# Design review: a nanobody against 6-carboxy-5,6,7,8-tetrahydropterin synthase

The starting design is a 115-residue nanobody that sits across a patch of strands and loops on 6-carboxy-5,6,7,8-tetrahydropterin synthase from Bacteroidota.

Target sequence: MIQITRRETFNAAHRLFNPKWSEEKNYEVFGPCSKVHGHNWELFVTVIGEVAEDTGFVVDLKALSRTMREEVISKVDHTYLNEDVAFLAGKLPTTENFAIAIWDILKPAIKQKHGVDLYKIKLTETANHYVEYFGH

Starting design: QVQLVESGGALVQPGGSLRLSCAASGFTSSFVITRWYRQAPGKEREWVAGMFGSGTSISYEDSVKGRFTISRDDARNTVYLQMNSLKPEDTAVYYCNVLYDSSYWGQGTQVTVSS

Structure prediction before any mutation:
Amino acid sequence: MIQITRRETFNAAHRLFNPKWSEEKNYEVFGPCSKVHGHNWELFVTVIGEVAEDTGFVVDLKALSRTMREEVISKVDHTYLNEDVAFLAGKLPTTENFAIAIWDILKPAIKQKHGVDLYKIKLTETANHYVEYFGH
Amino acid sequence: QVQLVESGGALVQPGGSLRLSCAASGFTSSFVITRWYRQAPGKEREWVAGMFGSGTSISYEDSVKGRFTISRDDARNTVYLQMNSLKPEDTAVYYCNVLYDSSYWGQGTQVTVSS
């Protein structure tokens, strides 16, 4: 079995804010992240499968890129995650919750369209802050 | 209080050009995201163009790519939408939206493309 990774990027804004708390308590808990701010996010999708004898590919990376863009990137790029993204509605848009939501969208789409299994999501918020999610 | 006033909407012929303006006031720092939306009669409001920060990333809805350009003048706190090669399907009320400490909307400006 071979793992193959595709990277895509997008720009989105968010804030970490509990609406049950005052502005003061939110800042005390989340610091500057309680204010609206934006990032250049990176989404890494790792799939796992067998090398096809006739093509030598596990997956067509351009086709995988198209699936990532159609299912996720087109819905989050240049958005405010707290308000503009339906699949995040009702969830605090932490990197963790965002990665889980992306997994839930991509797992069935990748299996259906490409016949391979989603192995891992890596979602990078900044160079020093990322989440890896394996579906469990 | 952030306030946005759009202007520049007009009646133009197909193939014509317009520049929309969105004058912003009531803020102390730069916008995080600046966007243009439009709403045709009987349709849902749709995203047209977006600018992240001061222009570090710009994106357009597919049907306007190559015809519309979003830009800003920081000295005037004004965002623009230059619309070229206008088509009847561009007819709509155009709305400016900014993300600062929350999301703010202007009241819109009417663009009509008709012979």
């Amino acid at each position: 079995m071979i793992q193959i990774t595709r990277r895509e990027t997008f720009n989105a804004a968010h804030r970490l804010f509990n609406p049950k708390w005052s502005e003061e308590k939110n800042y005390e808990v989340f610091g500057p992240c309680s204010k609206v701010h934006g990032h250049n996010w990176e989404l890494f999708v790792t799939v796992i499968g067998e090398v096809a004898e006739d093509t030598g590919f596990v997956v067509d990376l351009k086709a995988l890129s198209r699936t990532m863009r159609e299912e996720v990137i087109s819905k989050v790029d240049h958005t405010y995650l707290n308000e503009d993204v339906a699949f995040l509605a009702g969830k605090l848009p932490t990197t963790e919750n965002f990665a889980i939501a992306i997994w839930d969208i991509l797992k069935p789409a990748i299996k259906q369209k490409h016949g391979v299994d989603l192995y891992k999501i890596k979602l990078t918020e900044t160079a020093n802050h990322y989440v890896e999610y394996f579906g469990h | 209080q952030v306030q946005l006033v759009e202007s520049g909407g007009a009646l133009v012929q197909p193939g014509g050009s317009l520049r929309l303006s969105c004058a912003a006031s009531g803020f102390t720092s730069s916008f995080v995201i600046t966007r243009w939306y439009r709403q045709a009669p009987g349709k849902e409001r749709e995203w047209v163009a977006g600018m992240f920060g001061s222009g570090t990333s710009i994106s357009y809805e597919d049907s306007v790519k190559g015809r519309f350009t979003i830009s800003r003048d920081d000295a005037r706190n004004t965002v623009y939408l230059q619309m070229n090669s206008l088509k009847p399907e561009d007819t709509a009320v155009y709305y400016c939206n900014v993300l600062y400490d929350s999301s703010y909307w202007g009241q819109g400006t009417q663009v009509t493309v008709s012979s």

Numbering is sequential along each chain, without an antibody scheme. In the binder's CDR1, V32 rests on target V36, I33 lies against target A13 and T79, and R35 forms a salt bridge with target D84. In CDR2, F52 covers target N11, A12 and G38, S57 hydrogen-bonds to target N11 and H78, and S59 also meets H78. From CDR3, L99 reaches target V36 and Y80.

All structures and binding outcomes here are computational estimates, and none has been measured.

## 1. L99V

Binder L99 lies against target V36 and Y80. If we introduce L99V, what we see is looser predicted binding than in the starting design, which remains the running best. Valine keeps Y80 but loses V36, probably because it is too short to span these two loop residues.

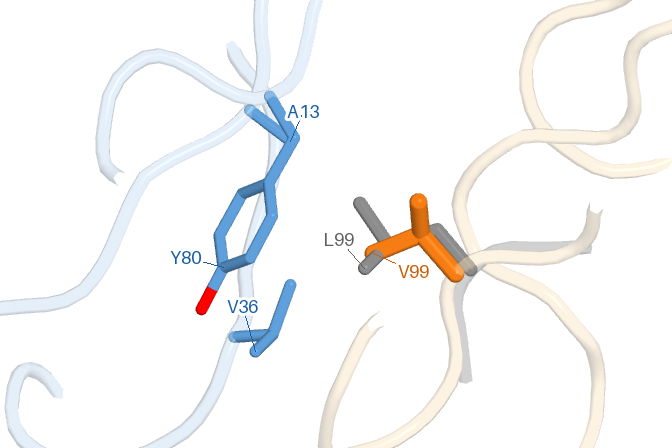
L99V, with the old side chain in gray, the new one in orange, and target A13, V36 and Y80 in blue. Dashes in these pictures mark polar contacts in a single prediction; the text follows the consensus of the predictions, so the two can differ.

## 2. I33L/S57N

Binder I33 touches target A13 and T79, while binder S57 hydrogen-bonds to target N11 and has a backbone hydrogen bond with H78. Scoring I33L/S57N suggests better binding, and this candidate becomes the running best.

L33 keeps T79 and trades A13 for H78. N57 rests against N11 and retains the backbone bond. The fit around H78 may improve, but neither swap can be credited alone.

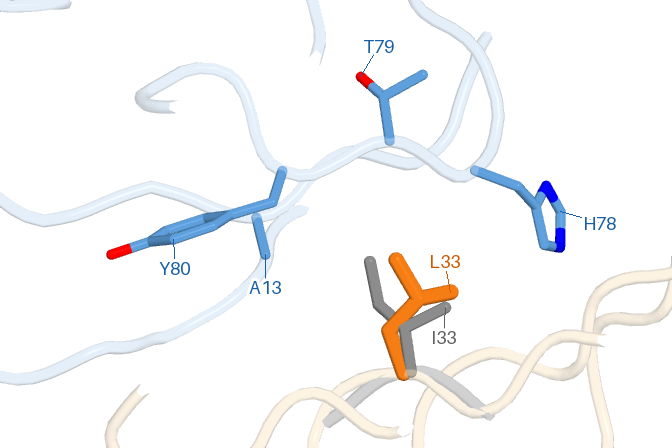
I33L beside target A13, H78, T79 and Y80.

## 3. F52L/S59E

Binder F52 covers target N11, A12 and G38, and binder S59 touches target H78. Given F52L/S59E, the candidate is expected to fall far short of the running best.

L52 loses A12, and E59 brings a negative charge close to target D77, although binder N57 gains a hydrogen bond to target N40. Reduced packing and charge repulsion are both plausible causes, and this candidate cannot separate them.

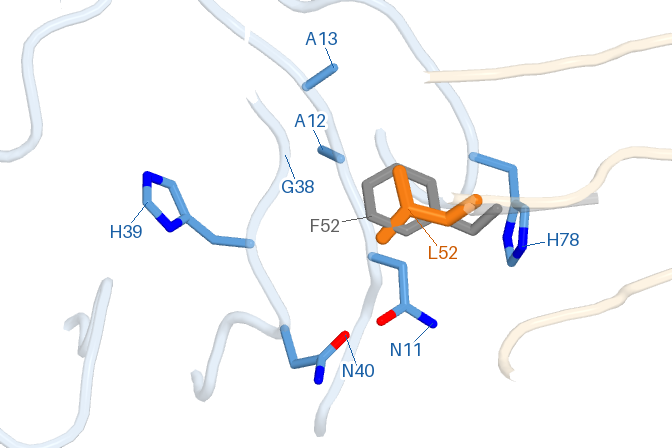
F52L among target N11, A12, A13, G38, H39, N40 and H78.

## 4. S59L

The binder's small, polar S59 touches target H78. As a result of S59L, predicted affinity increases, and the swap joins I33L/S57N in the running best. Leucine lies against target D77 as well as H78. It likely covers more of this loop without bringing a charge to the aspartate.

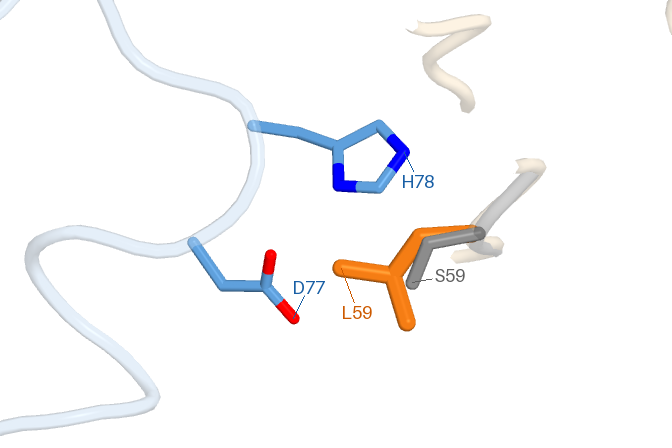
S59L next to target D77 and H78.

## 5. L33F

Binder L33 sits against target H78 and T79. If we introduce L33F, the prediction is much looser binding.

Phenylalanine keeps those contacts and adds target N11, A12 and A13, and binder N57 gains packing against N11. However, binder F52 loses A12 and H78. The new ring appears to crowd its neighbor, so extra contacts at one position need not improve the whole interface.

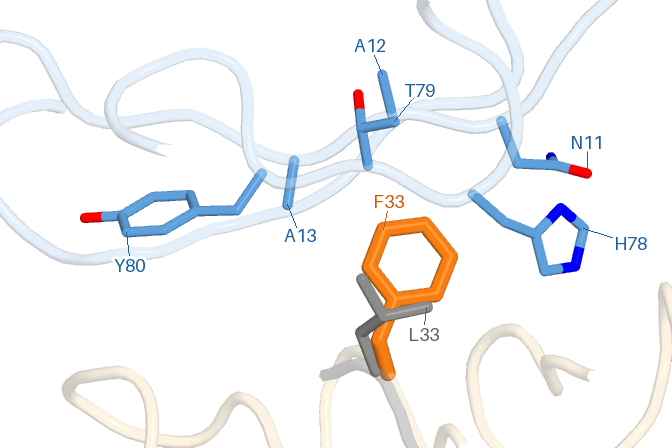
L33F with target N11, A12, A13, H78, T79 and Y80.

## 6. R35Q

Binder R35 makes the salt bridge to target D84. Scoring R35Q suggests far poorer binding. The candidate cannot be placed reliably on the target, so its contacts are unknown. Glutamine is shorter than arginine and uncharged, which makes loss of the charge pair the likely reason.

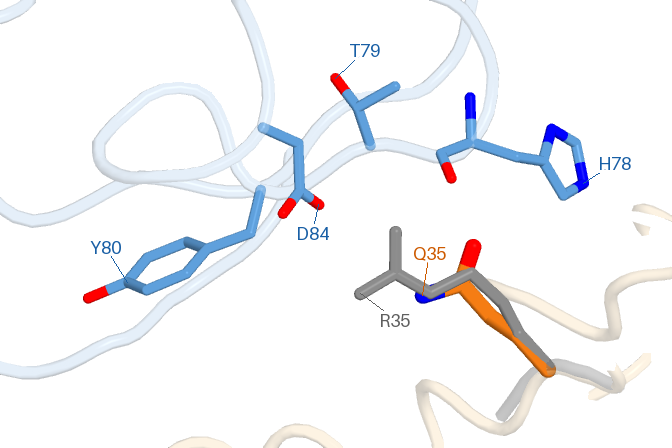
R35Q laid onto the earlier design's pose, with target H78, T79, Y80 and D84.

## 7. V32I/L33G

In the running best, V32 only grazes target A13, V36, H37 and G38, while L33 rests on target H78 and T79. Given V32I/L33G, the candidate is expected to bind far more weakly.

No dependable model of the complex emerges. Glycine removes the side chain at 33 and makes the backbone more flexible, a plausible cause, although this pair alone does not show which swap is responsible.

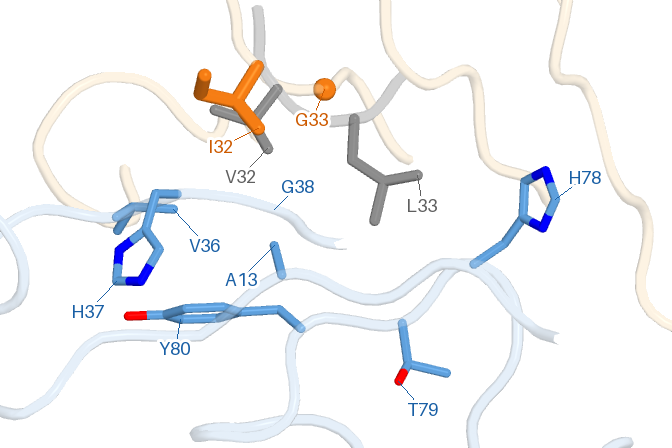
V32I/L33G near target A13, V36, H37, G38, H78, T79 and Y80.

## 8. T56S

Binder T56 has no consistent contact with the target. With T56S, predicted affinity roughly holds, and the running best keeps threonine. Serine likewise finds no lasting partner, so the missing methyl group probably matters little. Neighboring N57 loses a hydrogen bond to target N11, but that bond comes and goes between models.

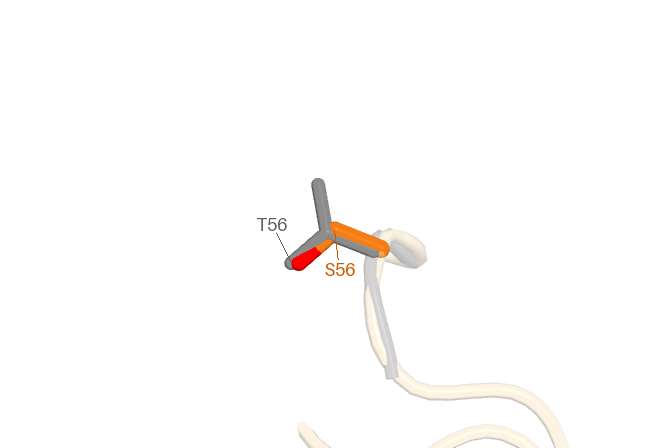
T56S, with no target residue close enough to be drawn.

## 9. L59Q

Binder L59 lies along target D77 and H78. If we introduce L59Q, we can expect looser binding. Glutamine stays on H78 but gives up D77. Since it is long enough in principle, leucine's advantage seems to come from its branched, nonpolar surface.

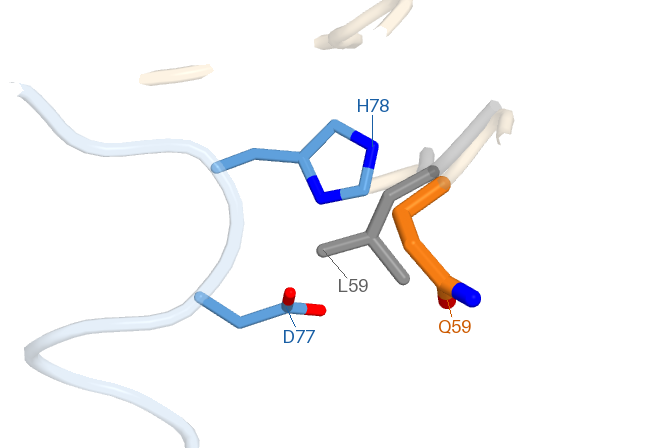
L59Q beside target D77 and H78.

## 10. V32E/N57S

Binder V32 lightly brushes target A13, V36, H37 and G38. Binder N57 here hydrogen-bonds to target N11, alongside its backbone bond with H78. Scoring V32E/N57S suggests poorer binding.

E32 settles against V36, H37 and G38 and hydrogen-bonds to the G38 backbone. S57 keeps the existing bonds and adds another to H78. These gains do not explain the result. Stripping water from the glutamate may be costly, but either swap could be responsible.

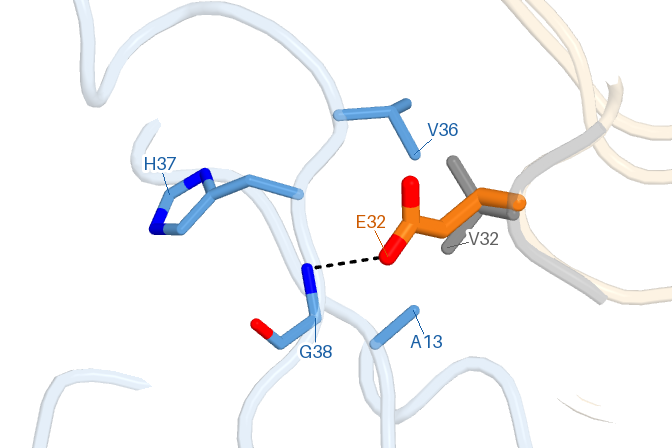
V32E with target A13, V36, H37 and G38.

## 11. Y100I

Binder Y100, in CDR3, makes only glancing contact with target V36. Given Y100I, the candidate is expected to surpass the running best in binding, and the swap is carried forward with I33L/S57N/S59L.

Isoleucine touches V36 just as lightly, so direct contacts offer no explanation. An effect on the shape of CDR3 beside L99 is possible but speculative.

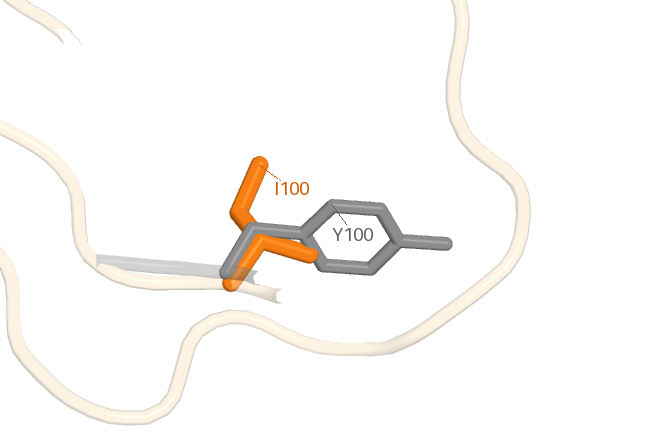
Y100I, with no target residue near enough to appear.

## 12. G50D

Binder G50, in CDR2, just reaches target H78. As a result of G50D, predicted affinity drops sharply. The modelled placement is too uncertain to give contacts. Aspartate adds bulk and charge where there was no side chain, so it may crowd H78 or be repelled by target D77.

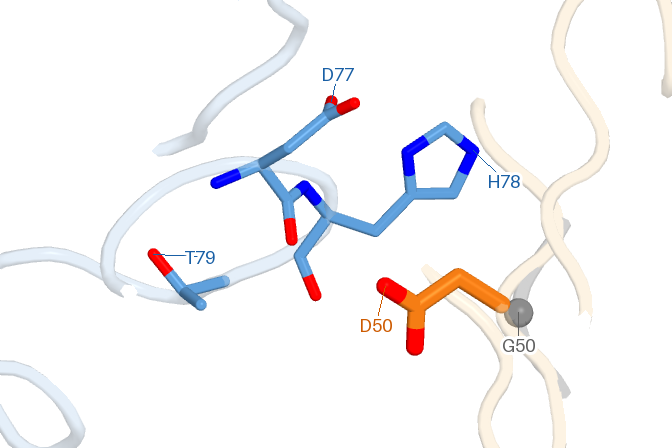
G50D laid onto the earlier design's pose, with target D77, H78 and T79.

## 13. N57D

Binder N57 rests on target N11 and has its backbone hydrogen bond with H78. If we introduce N57D, modelled binding stays about steady, and the swap is not kept.

Aspartate preserves both interactions, and binder V32 picks up target H37. Serine, asparagine and aspartate all support the backbone bond, suggesting that it depends little on which small polar residue is present.

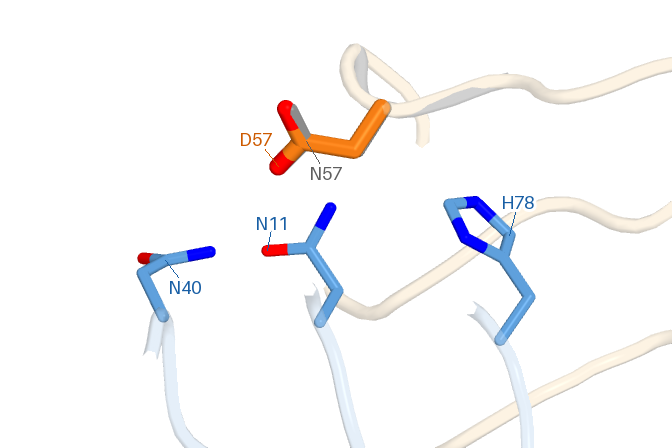
N57D near target N11, N40 and H78.

## 14. L99M

Binder L99 spans target V36 and Y80. Scoring L99M suggests poorer binding to the target.

Methionine reaches both residues, binder V32 gains target H37, and binder D101 adds a backbone-to-backbone hydrogen bond with V36. The contacts do not account for the decline. The flexible, unbranched chain may fit less snugly or cost more to hold in place.

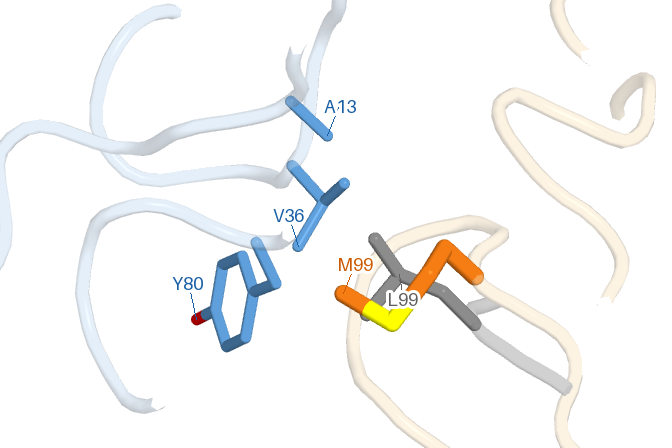
L99M beside target A13, V36 and Y80.

## 15. L99F

This swap puts an aromatic ring where binder L99 meets target V36 and Y80. Given L99F, binding is expected to fall far below that of the running best. No trustworthy pose is available to inspect. Phenylalanine is also hydrophobic, so its size and flat, rigid shape are the likelier problem.

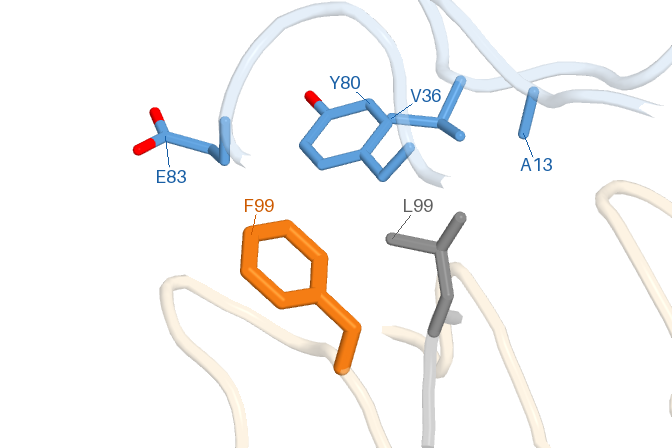
L99F with target A13, V36, Y80 and E83.

## 16. V32I

Binder V32 now rests against target V36. After V32I, predicted affinity is about unchanged, and valine stays. Isoleucine makes the same contact, apparently gaining nothing from its extra carbon. This points to L33G as the main liability in candidate 7, though that candidate also lacks Y100I.

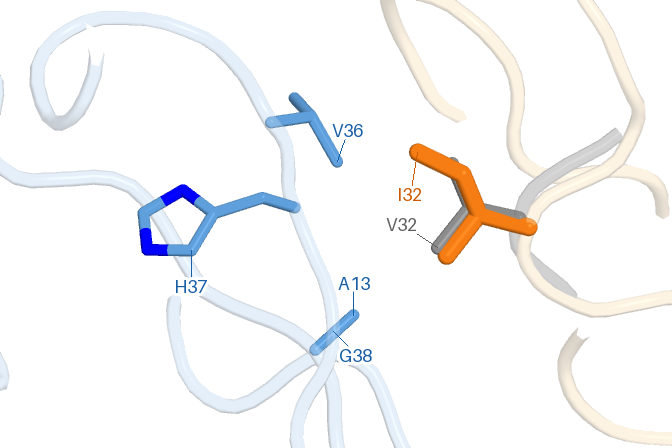
V32I next to target A13, V36, H37 and G38.

## 17. L99Y

Tyrosine replaces binder L99 at its contact with target V36 and Y80. If we introduce L99Y, computed binding is far looser. As with phenylalanine, the binder's position is unresolved. The shared outcome suggests that this site accommodates an aromatic ring poorly, with or without a hydroxyl.

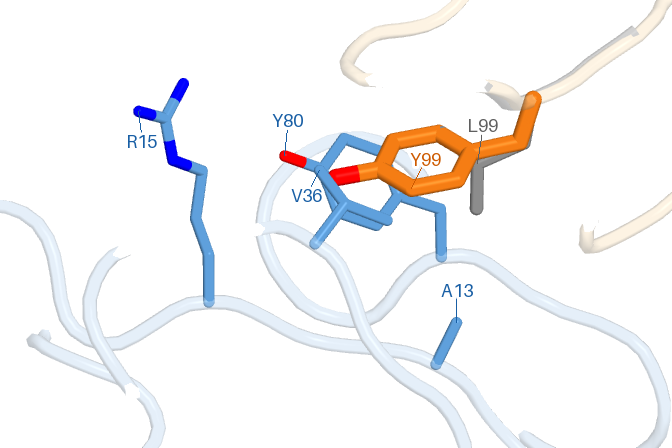
L99Y laid onto the earlier design's pose, with target A13, R15, V36 and Y80.

## 18. F52S

Binder F52 spreads over the target's strand residues N11, A12, A13, G38 and H39, and reaches H78 in the adjacent loop. Scoring F52S suggests much poorer binding.

Serine only skims N11 and H78. The small alanines and glycine of this patch probably leave a surface that needs a broad side chain to cover it, which is also consistent with the result for F52L/S59E.

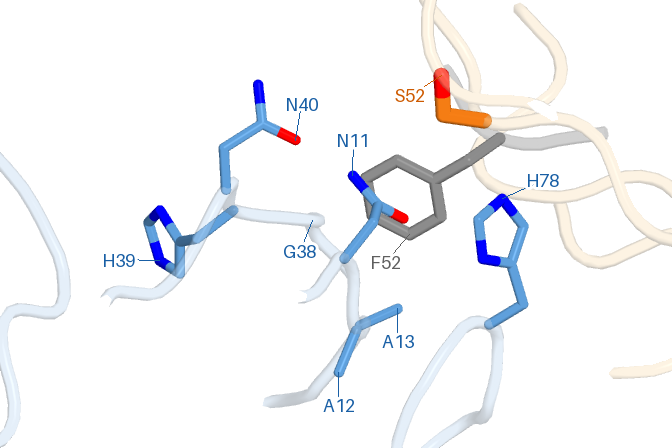
F52S among target N11, A12, A13, G38, H39, N40 and H78.

## The resulting design and what the target wants

The best design overall is candidate 11, carrying I33L/S57N/S59L/Y100I. It is predicted to bind far better than the starting design, and its interface is modelled with confidence.

Final design: QVQLVESGGALVQPGGSLRLSCAASGFTSSFVLTRWYRQAPGKEREWVAGMFGSGTNILYEDSVKGRFTISRDDARNTVYLQMNSLKPEDTAVYYCNVLIDSSYWGQGTQVTVSS

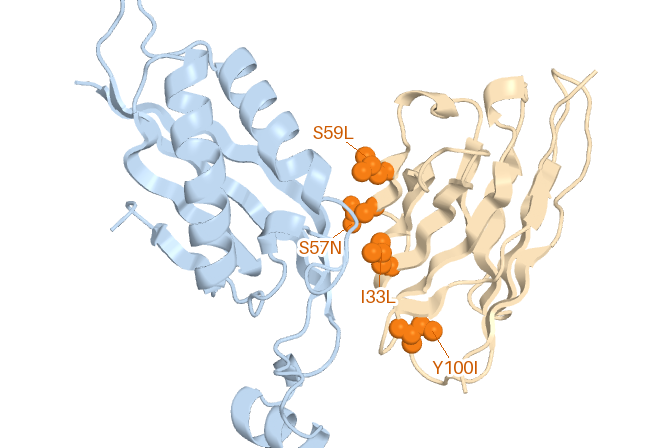
The whole final complex, with the target in pale blue, the binder in pale orange, and the side chains that differ from the start as orange spheres.

The predictions favor keeping three anchors on the binder: an aromatic F52 over the target's strands, a positive R35 paired with target D84, and L99 across target V36 and Y80. Position 99 appears to select for shape, since leucine outperforms shorter, more flexible and aromatic replacements.

Along the target's D77 to T79 loop, they favor medium-sized nonpolar side chains at binder 33 and 59, and a small polar residue at 57 that keeps the backbone bond with target H78. Leucine at 59 is supported by a single swap, whereas the gain from L33 and N57 is shown only for the pair. Isoleucine is preferred to tyrosine at 100 for unclear reasons, and conservative swaps at 32, 56 and 57 make little difference.

The predictions argue against aromatic rings at binder 33 or 99, shrinking 52, neutralizing 35, and placing aspartate at 50 or glutamine at 59. Glycine at 33 and glutamate at 32 or 59 also look unfavorable, with less certainty because each appears only alongside another swap.